Biochemist: This site mixes strand backbone, which needs hydrogen-bond partners, with greasy side chains and charged loops. How does an 82-residue minibinder satisfy them all? The target is a disease resistance R13L4/SHOC-2-like LRR domain-containing protein from Poaceae.

Target: MQELVIAVYADERNICGLDAWVAPRNLRILSTIGSCWFSILPAWVNPSLSLDLTKLSITVRELHQVDLEILGRLPALCFLQLEVDNKNLSIIRGFVVGAGAFPCLVSCYFKKFVWPVVFQQGAMPRLKVLSFWRFYLREARGMACNDGSLNLGLGNLPSLQDVRADLRCDGAGKEEVEQAKAALMHEAEMHPNHPRHYIFI

Starting binder: GLRQKVRVLSVEYDDKKGKVKYRFEGNITNEKGKKIKIEITLVVDKKDADKNLPLSKGQYALLVIDKDGNGKAKVITEEEFN

Predicted complex (target, then binder):
């Protein structure tokens, strides 16, 4: 089986039917849209076992930085849609996309991630489309990156053509979310490629 | 694995690549007893399709995706599907 697409036409969660499933090595496409089929990133989703995986669209309950690093080593991944459906957002932290991560990725859709998600130089060298759906801002103290700025590093994404972000308050006040919006708008506007952008609250 | 009663929407052969694409629709029942529409698409090698998925458009089937990722199906009646 090279492709498996499962689409659910309702906002329904907890249909966890695939936690014990191990994909064949030749799987090219896995898409589980509209439902959470996994508790964590499956162990077979790694660069040793998923050499042909080109498209991945899944929802997990928990995602850690090490999981994102594993995903970033997938050699053929060109499309990623990743949702974190963790009802206890107080334990979720921001992420860093490091140098060399996601070497073939063209389109990336992060759903229900927590600000910040920082892109280091050399990250996602082929990425054209970046989308954050329900990008949560927790507290003002947690919004700043390591350099004290609100800069996520969109300028480090050399192929970027389209940016979309739906910003949500989840502890941060309206003023802090407006500052994050303004910062992200500025990064998109100053980007050398002049990507199409749609950033809203 | 996944066990799902489905209706076969299409069976498409790619003879150049030796692959078969199946499209299915069905319903699942959530934890609260609500029926939710589901669509499943599989692409498999023709040899596996002929052995495990002998299906045609408009048939009803019990689709099984086993723990090893293999898709298999058994034809059922419309009454069994409903």
């Amino acid at each position: 089986m090279q492709e498996l697409v499962i689409a659910v036409y309702a906002d329904e969660r907890n249909i966890c039917g695939l936690d014990a499933w191990v994909a064949p090595r030749n799987l090219r496409i896995l898409s589980t849209i509209g439902s959470c089929w996994f508790s964590i990133l499956p162990a077979w989703v790694n660069p040793s076992l998923s050499l042909d995986l080109t498209k991945l669209s899944i929802t997990v309950r928990e995602l850690h930085q090490v999981d994102l690093e594993i995903l970033g080593r997938l050699p053929a991944l060109c499309f990623l849609q990743l949702e974190v459906d963790n009802k206890n957002l107080s334990i979720i932290r921001g992420f860093v996309v490091g140098a060399g991560a996601f070497p073939c990725l063209v389109s990336c859709y992060f759903k229900k991630f927590v600000w910040p998600v920082v892109f280091q130089q050399g990250a996602m060298p082929r990425l054209k489309v970046l989308s954050f759906w329900r990008f949560y801002l927790r507290e003002a103290r947690g919004m700043a990156c390591n350099d004290g700025s609100l800069n996520l590093g969109l300028g480090n994404l050399p192929s970027l053509q389209d940016v979309r972000a739906d910003l949500r308050c989840d502890g941060a006040g309206k003023e802090e979310v407006e500052q994050a919006k303004a910062a992200l708008m500025h990064e998109a506007e100053m980007h050398p490629n002049h990507p199409r952008h749609y950033i809203f609250i | 694995g996944l066990r799902q009663k489905v209706r076969v929407l299409s069976v498409e052969y790619d003879d150049k690549k030796g692959k078969v694409k199946y499209r299915f629709e069905g319903n699942i029942t959530n934890e609260k007893g609500k029926k939710i529409k589901i669509e499943i698409t599989l692409v498999v090698d023709k040899k596996d399709a002929d052995k495990n998925l002998p299906l045609s458009k408009g048939q009803y089937a019990l689709l099984v995706i086993d723990k090893d990722g293999n898709g298999k199906a058994k034809v059922i009646t419309e009454e069994e599907f409903n």

Structural biologist: Bear in mind that every structure and binding effect here is computed, not measured.

Biochemist: Binder N30 hydrogen-bonds to target E12, and I40 grazes target L4, V5 and I6. How do N to I at position 30 and I to R at position 40 affect affinity?

Structural biologist: Predicted affinity falls sharply, and no reliable pose emerges. Losing a polar partner or pushing a charge against hydrophobic residues could each be responsible.

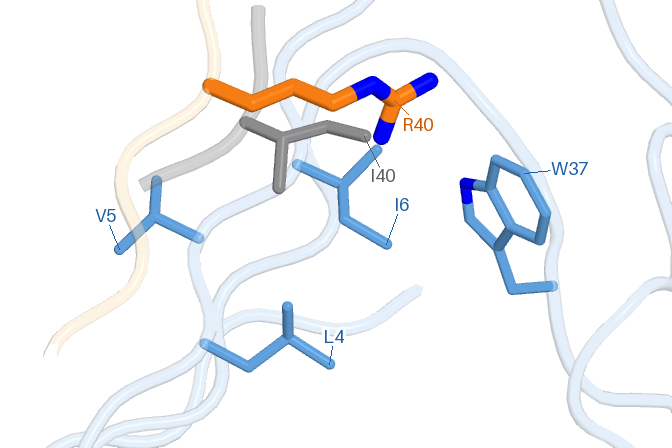
I to R at position 40, overlaid on the earlier pose near target L4, V5, I6 and W37, with the old side chain gray, the new orange and target residues blue. Here and below, any dashes link polar atoms that lie close in one sampled model; only those that persist from model to model count as bonds in the text.

Biochemist: Binder I36 touches target A10 and E12, while K37 and K67 pair backbones with target Y9 and V22. Verdict on I to L at position 36, K to Y at position 37 and K to Q at position 67?

Structural biologist: Predicted beneficial, so this becomes the baseline. L36 meets target V8 and A10, Y37 keeps its pairing and packing with target Y9, and Q67 only brushes target V22. Better hydrophobic fit may help, but no change is isolated.

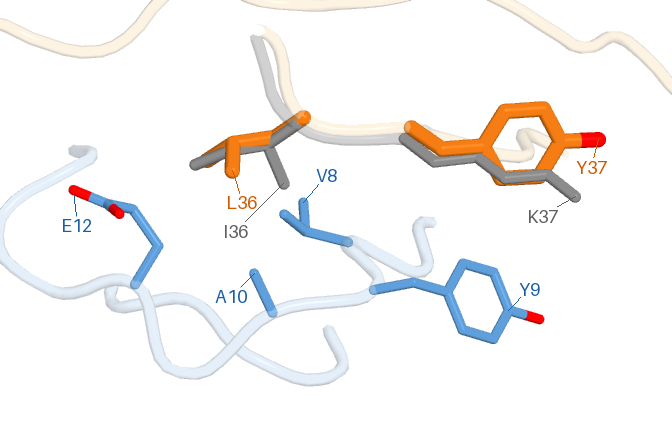
I to L at position 36 and K to Y at position 37, beside target V8, Y9, A10 and E12.

Biochemist: Binder V75 makes no lasting target contact. Is V to I at position 75 enhancing, neutral or detrimental?

Structural biologist: About neutral in the prediction, so the baseline stays. Isoleucine finds no partner either, which probably explains it.

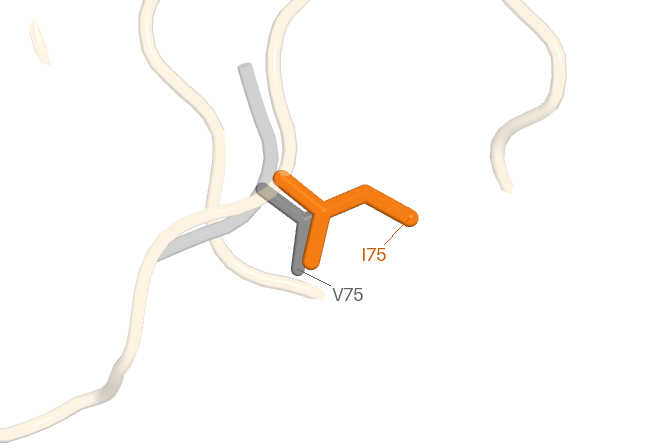
V to I at position 75.

Biochemist: Binder I65 rests against target L4 and W21. What does I to V at position 65 do?

Structural biologist: Computed affinity decreases. Valine loses both contacts, probably because it is too short, and binder V44 and D45 release target M1 and Q2.

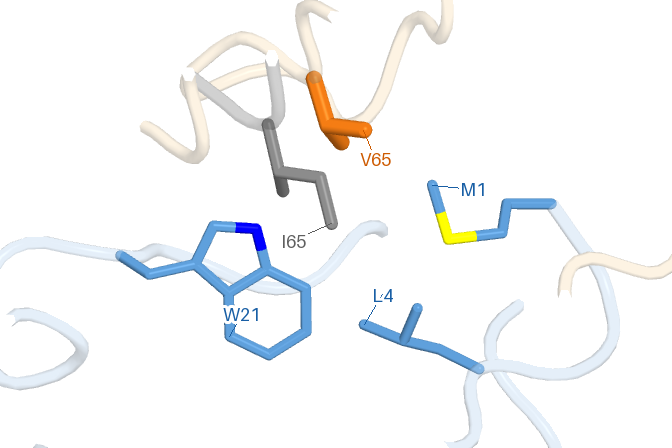
I to V at position 65, with target M1, L4 and W21.

Biochemist: Binder K74 has no stable target partner. Verdict on K to T at position 74?

Structural biologist: Strongly beneficial, as modelled, and carried forward. T74 has no partner either, but the pose shifts: binder L2, K19 and I28 gain target P24, M1 and W21 respectively, while binder L36 and L42 lose some packing. Local contacts don't explain the shift.

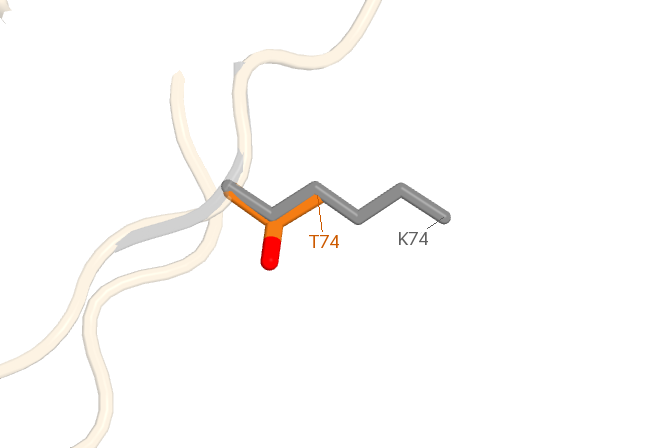
K to T at position 74, with the earlier binder overlaid on the variant's pose.

Biochemist: Binder I28 now touches target W21, and V43 pairs backbones with target E3. How would you classify I to E at position 28 with V to L at position 43?

Structural biologist: Predicted severely detrimental, with no dependable pose. A carboxylate may suit the tryptophan face poorly, though the leucine could contribute.

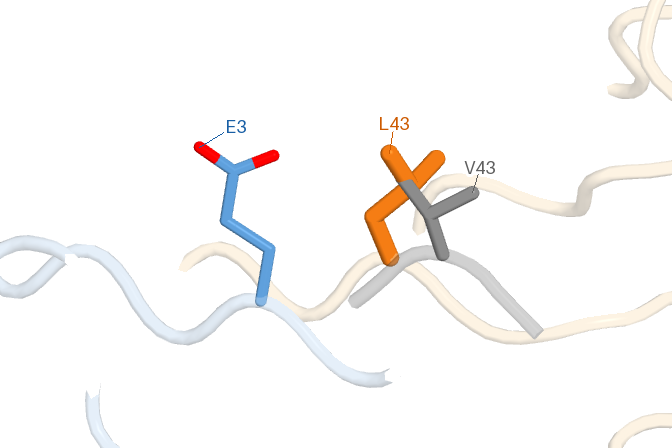
V to L at position 43, beside target E3.

Biochemist: Binder L2 contacts target P24, E31 skims target A20, and Y37 lies against target Y9. Evaluate L to V at position 2, E to Y at position 31 and Y to W at position 37.

Structural biologist: Expected affinity drops steeply. V2 touches target W21 and P24, and Y31 reaches the target's W37. The binder's W37 keeps only the backbone bond to target Y9, and binder L36 loses target V8 and C36. The larger rings may disturb the fit.

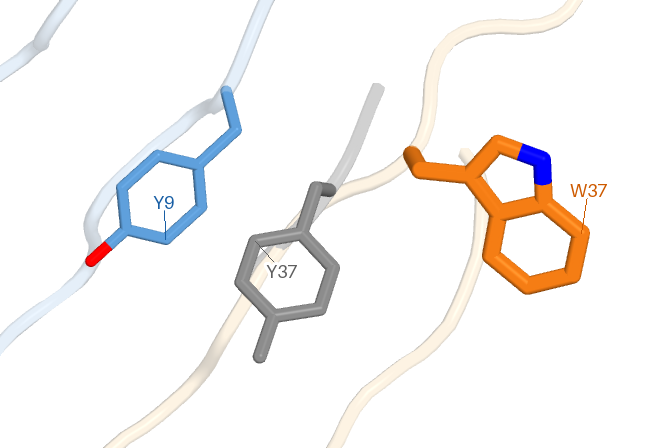
Y to W at position 37, beside target Y9.

Biochemist: Binder I28 leans on target W21, and N30 now bonds to target G17's backbone. Verdict on I to L at position 28 and N to D at position 30?

Structural biologist: Very detrimental, by prediction. L28 loses its contact, and D30 touches target C16 instead. Aspartate lacks asparagine's donor group, which might explain the missing bond, but either change could matter.

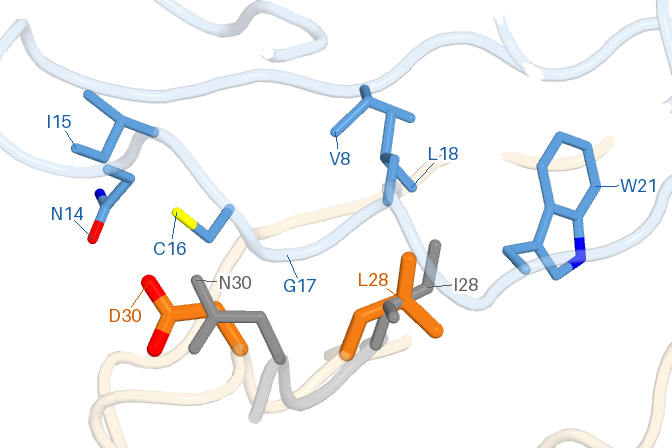
I to L at position 28 and N to D at position 30, near target C16, G17 and W21.

Biochemist: Binder L42 grazes target E3 and L4, V43 sits against target E3, and I65 against target L4. Classify L to K at position 42, V to H at position 43 and I to Y at position 65.

Structural biologist: Strongly detrimental in the model. K42 bonds to target Q2 and touches L4, Y65 meets target L4 and P24, and H43 keeps only its backbone bond to target E3. These mostly added contacts don't explain the loss.

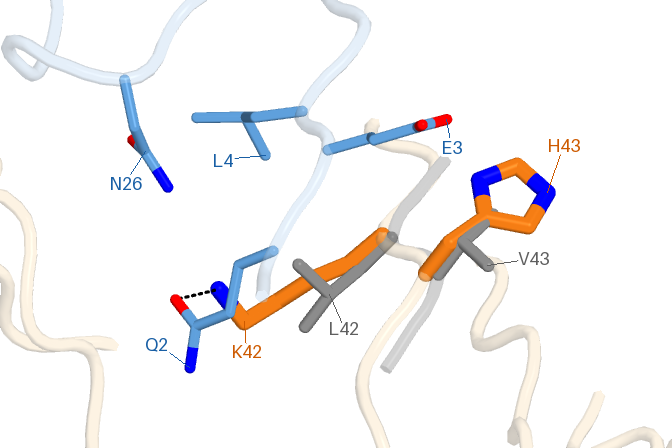
L to K at position 42 and V to H at position 43, with target Q2, E3, L4 and N26.

Biochemist: Neither G1 nor K32 of the binder steadily touches the target. How do G to S at position 1 and K to D at position 32 affect affinity?

Structural biologist: Predicted affinity increases, giving a new baseline. S1 brushes target V22 and D32 stays free, but binder E31 gains target D19 and binder K34 gains target C16. The benefit may be indirect, through a resettled loop.

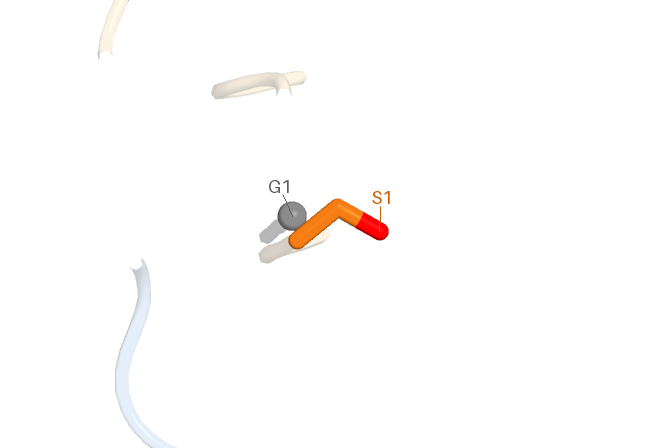
G to S at position 1.

Biochemist: Binder E39 pairs backbones with target A7 and touches target Y9. Verdict on E to W at position 39?

Structural biologist: Detrimental, as computed. W39 keeps both and adds packing against target A7, but binder E31 loses target D19, which perhaps outweighs the gain.

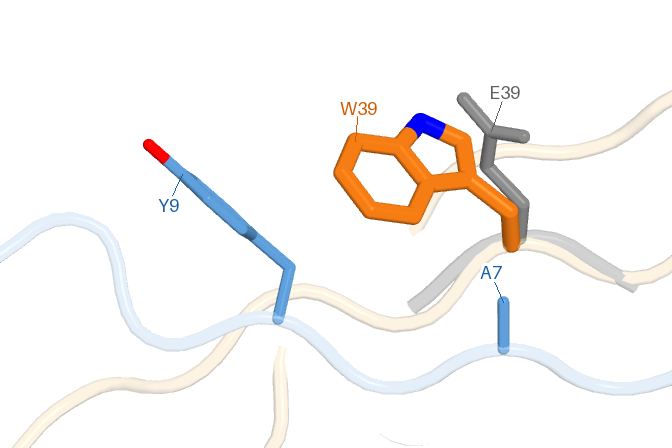
E to W at position 39, beside target A7 and Y9.

Biochemist: Binder V44 touches target Q2. How does V to T at position 44 classify?

Structural biologist: Predicted roughly neutral, so valine stays. T44 adds a hydrogen bond to target Q2 while binder N70 loses its own, plausibly an even trade.

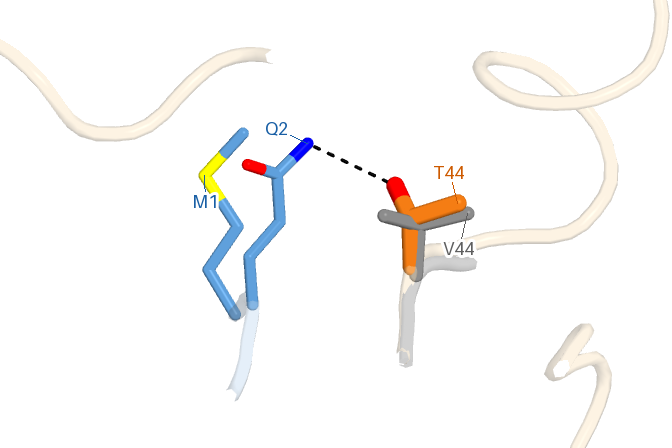
V to T at position 44, near target M1 and Q2.

Biochemist: Binder L36 nestles among target V8, Y9, A10, C16, L18 and C36, and T41 pairs backbones with target V5. Evaluate L to I at position 36 with T to I at position 41.

Structural biologist: Modelled affinity decreases greatly. I41 keeps the pairing, but I36 retains only target C16 and C36. Branching nearer the backbone probably fits this pocket less well, although position 41 may contribute.

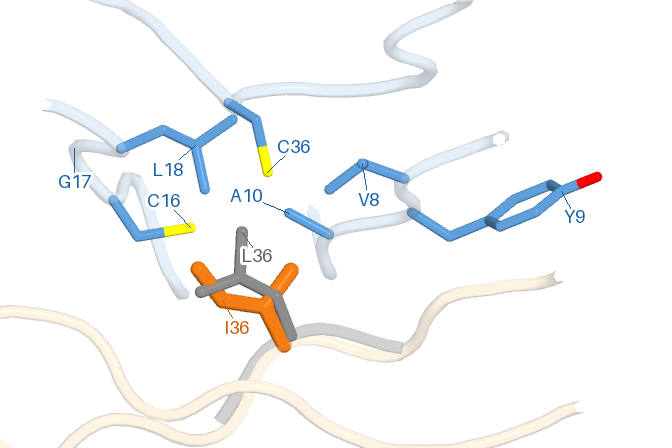
L to I at position 36, among target V8, Y9, A10, C16, L18 and C36.

Biochemist: Binder K34 contacts target C16, and I65 target L4. Verdict on K to E at position 34 and I to T at position 65?

Structural biologist: Predicted detrimental. E34 keeps its contact, but T65 leaves target L4 and merely skims P24, while binder E31 loses target D19. Like valine, threonine may be too short.

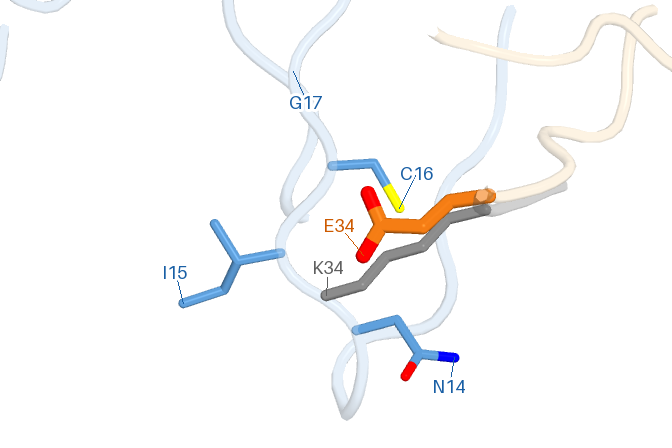
K to E at position 34, beside target N14, I15, C16 and G17.

Biochemist: Binder L2 rests on target P24, and Q67's backbone bonds to target R25. Classify L to A at position 2 with Q to K at position 67.

Structural biologist: Heavily detrimental in the prediction. A2 still touches target P24, but K67 loses the bond, and binder K19 and I38 lose target M1 and W21. A smaller hydrophobic surface or repulsion between lysine and arginine could be involved.

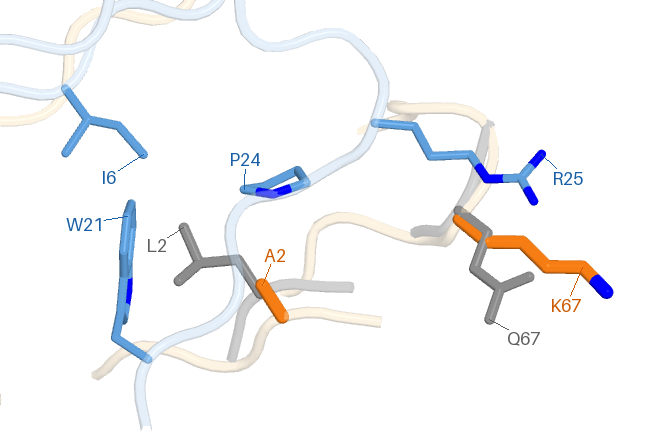
L to A at position 2 and Q to K at position 67, with target I6, W21, P24 and R25.

Biochemist: Binder E31 bonds to the backbone of target D19 and A20, close to D19's like charge. What does E to W at position 31 do?

Structural biologist: Computed affinity plunges, leaving no trustworthy pose. Those hydrogen bonds may be worth more than the repulsion costs, or the ring may not fit.

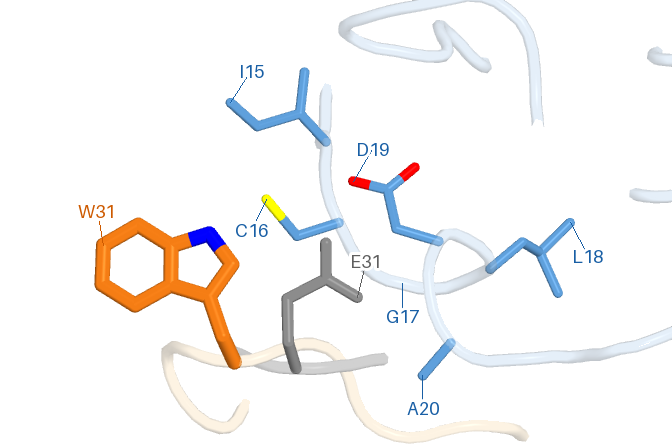
E to W at position 31, beside the target loop from I15 to A20.

Biochemist: Binder I38 sits against target I6, V8 and W21, and G69 grazes target Q2 and N26. Verdict on I to H at position 38 and G to L at position 69?

Structural biologist: Predicted highly detrimental, without a credible pose. Histidine may be too polar for that patch, or leucine too bulky to replace glycine.

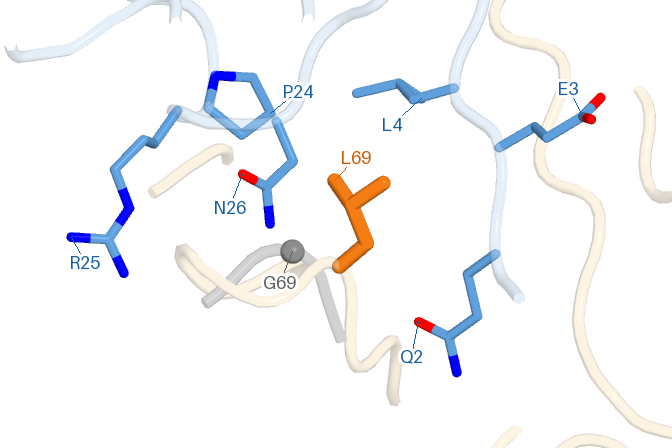
G to L at position 69, near target Q2, L4, P24 and N26.

Biochemist: Which design comes out best overall?

Structural biologist: The baseline carrying S1, D32, L36, Y37, Q67 and T74. It is predicted to bind far better than the start, with a confidently modelled interface.

Final binder: SLRQKVRVLSVEYDDKKGKVKYRFEGNITNEDGKKLYIEITLVVDKKDADKNLPLSKGQYALLVIDQDGNGKATVITEEEFN

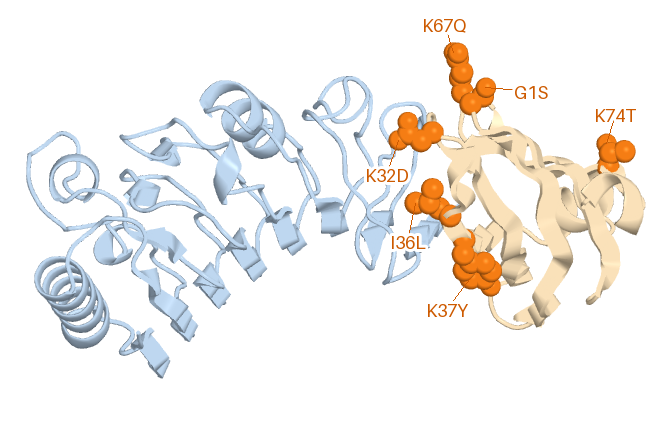
The final complex, with the target pale blue, the binder pale orange and side chains differing from the start as orange spheres.

Biochemist: So what does this target want from a binder?

Structural biologist: The predictions favor a strand whose positions 37, 39, 41 and 43 pair backbones with target Y9, A7, V5 and E3. Around it they favor aliphatic side chains: leucine at 36 in the pocket by target V8 and L18, isoleucines at 28, 38 and 40 over target W21 and I6, isoleucine at 65 on target L4, and leucine at 2 on target P24. Binder Y37 covers target Y9, while polar binder N30, E31 and Q67 hydrogen-bond to the target's loops. Threonine at 74 helps without steady contact.

They disfavor shortening position 65 and placing tryptophan at 31 or 39. Charged or polar replacements at 28, 38 and 40 also look risky, though each appears only alongside another change. Added contacts alone don't guarantee better predicted binding, so each change has to be judged across the whole interface.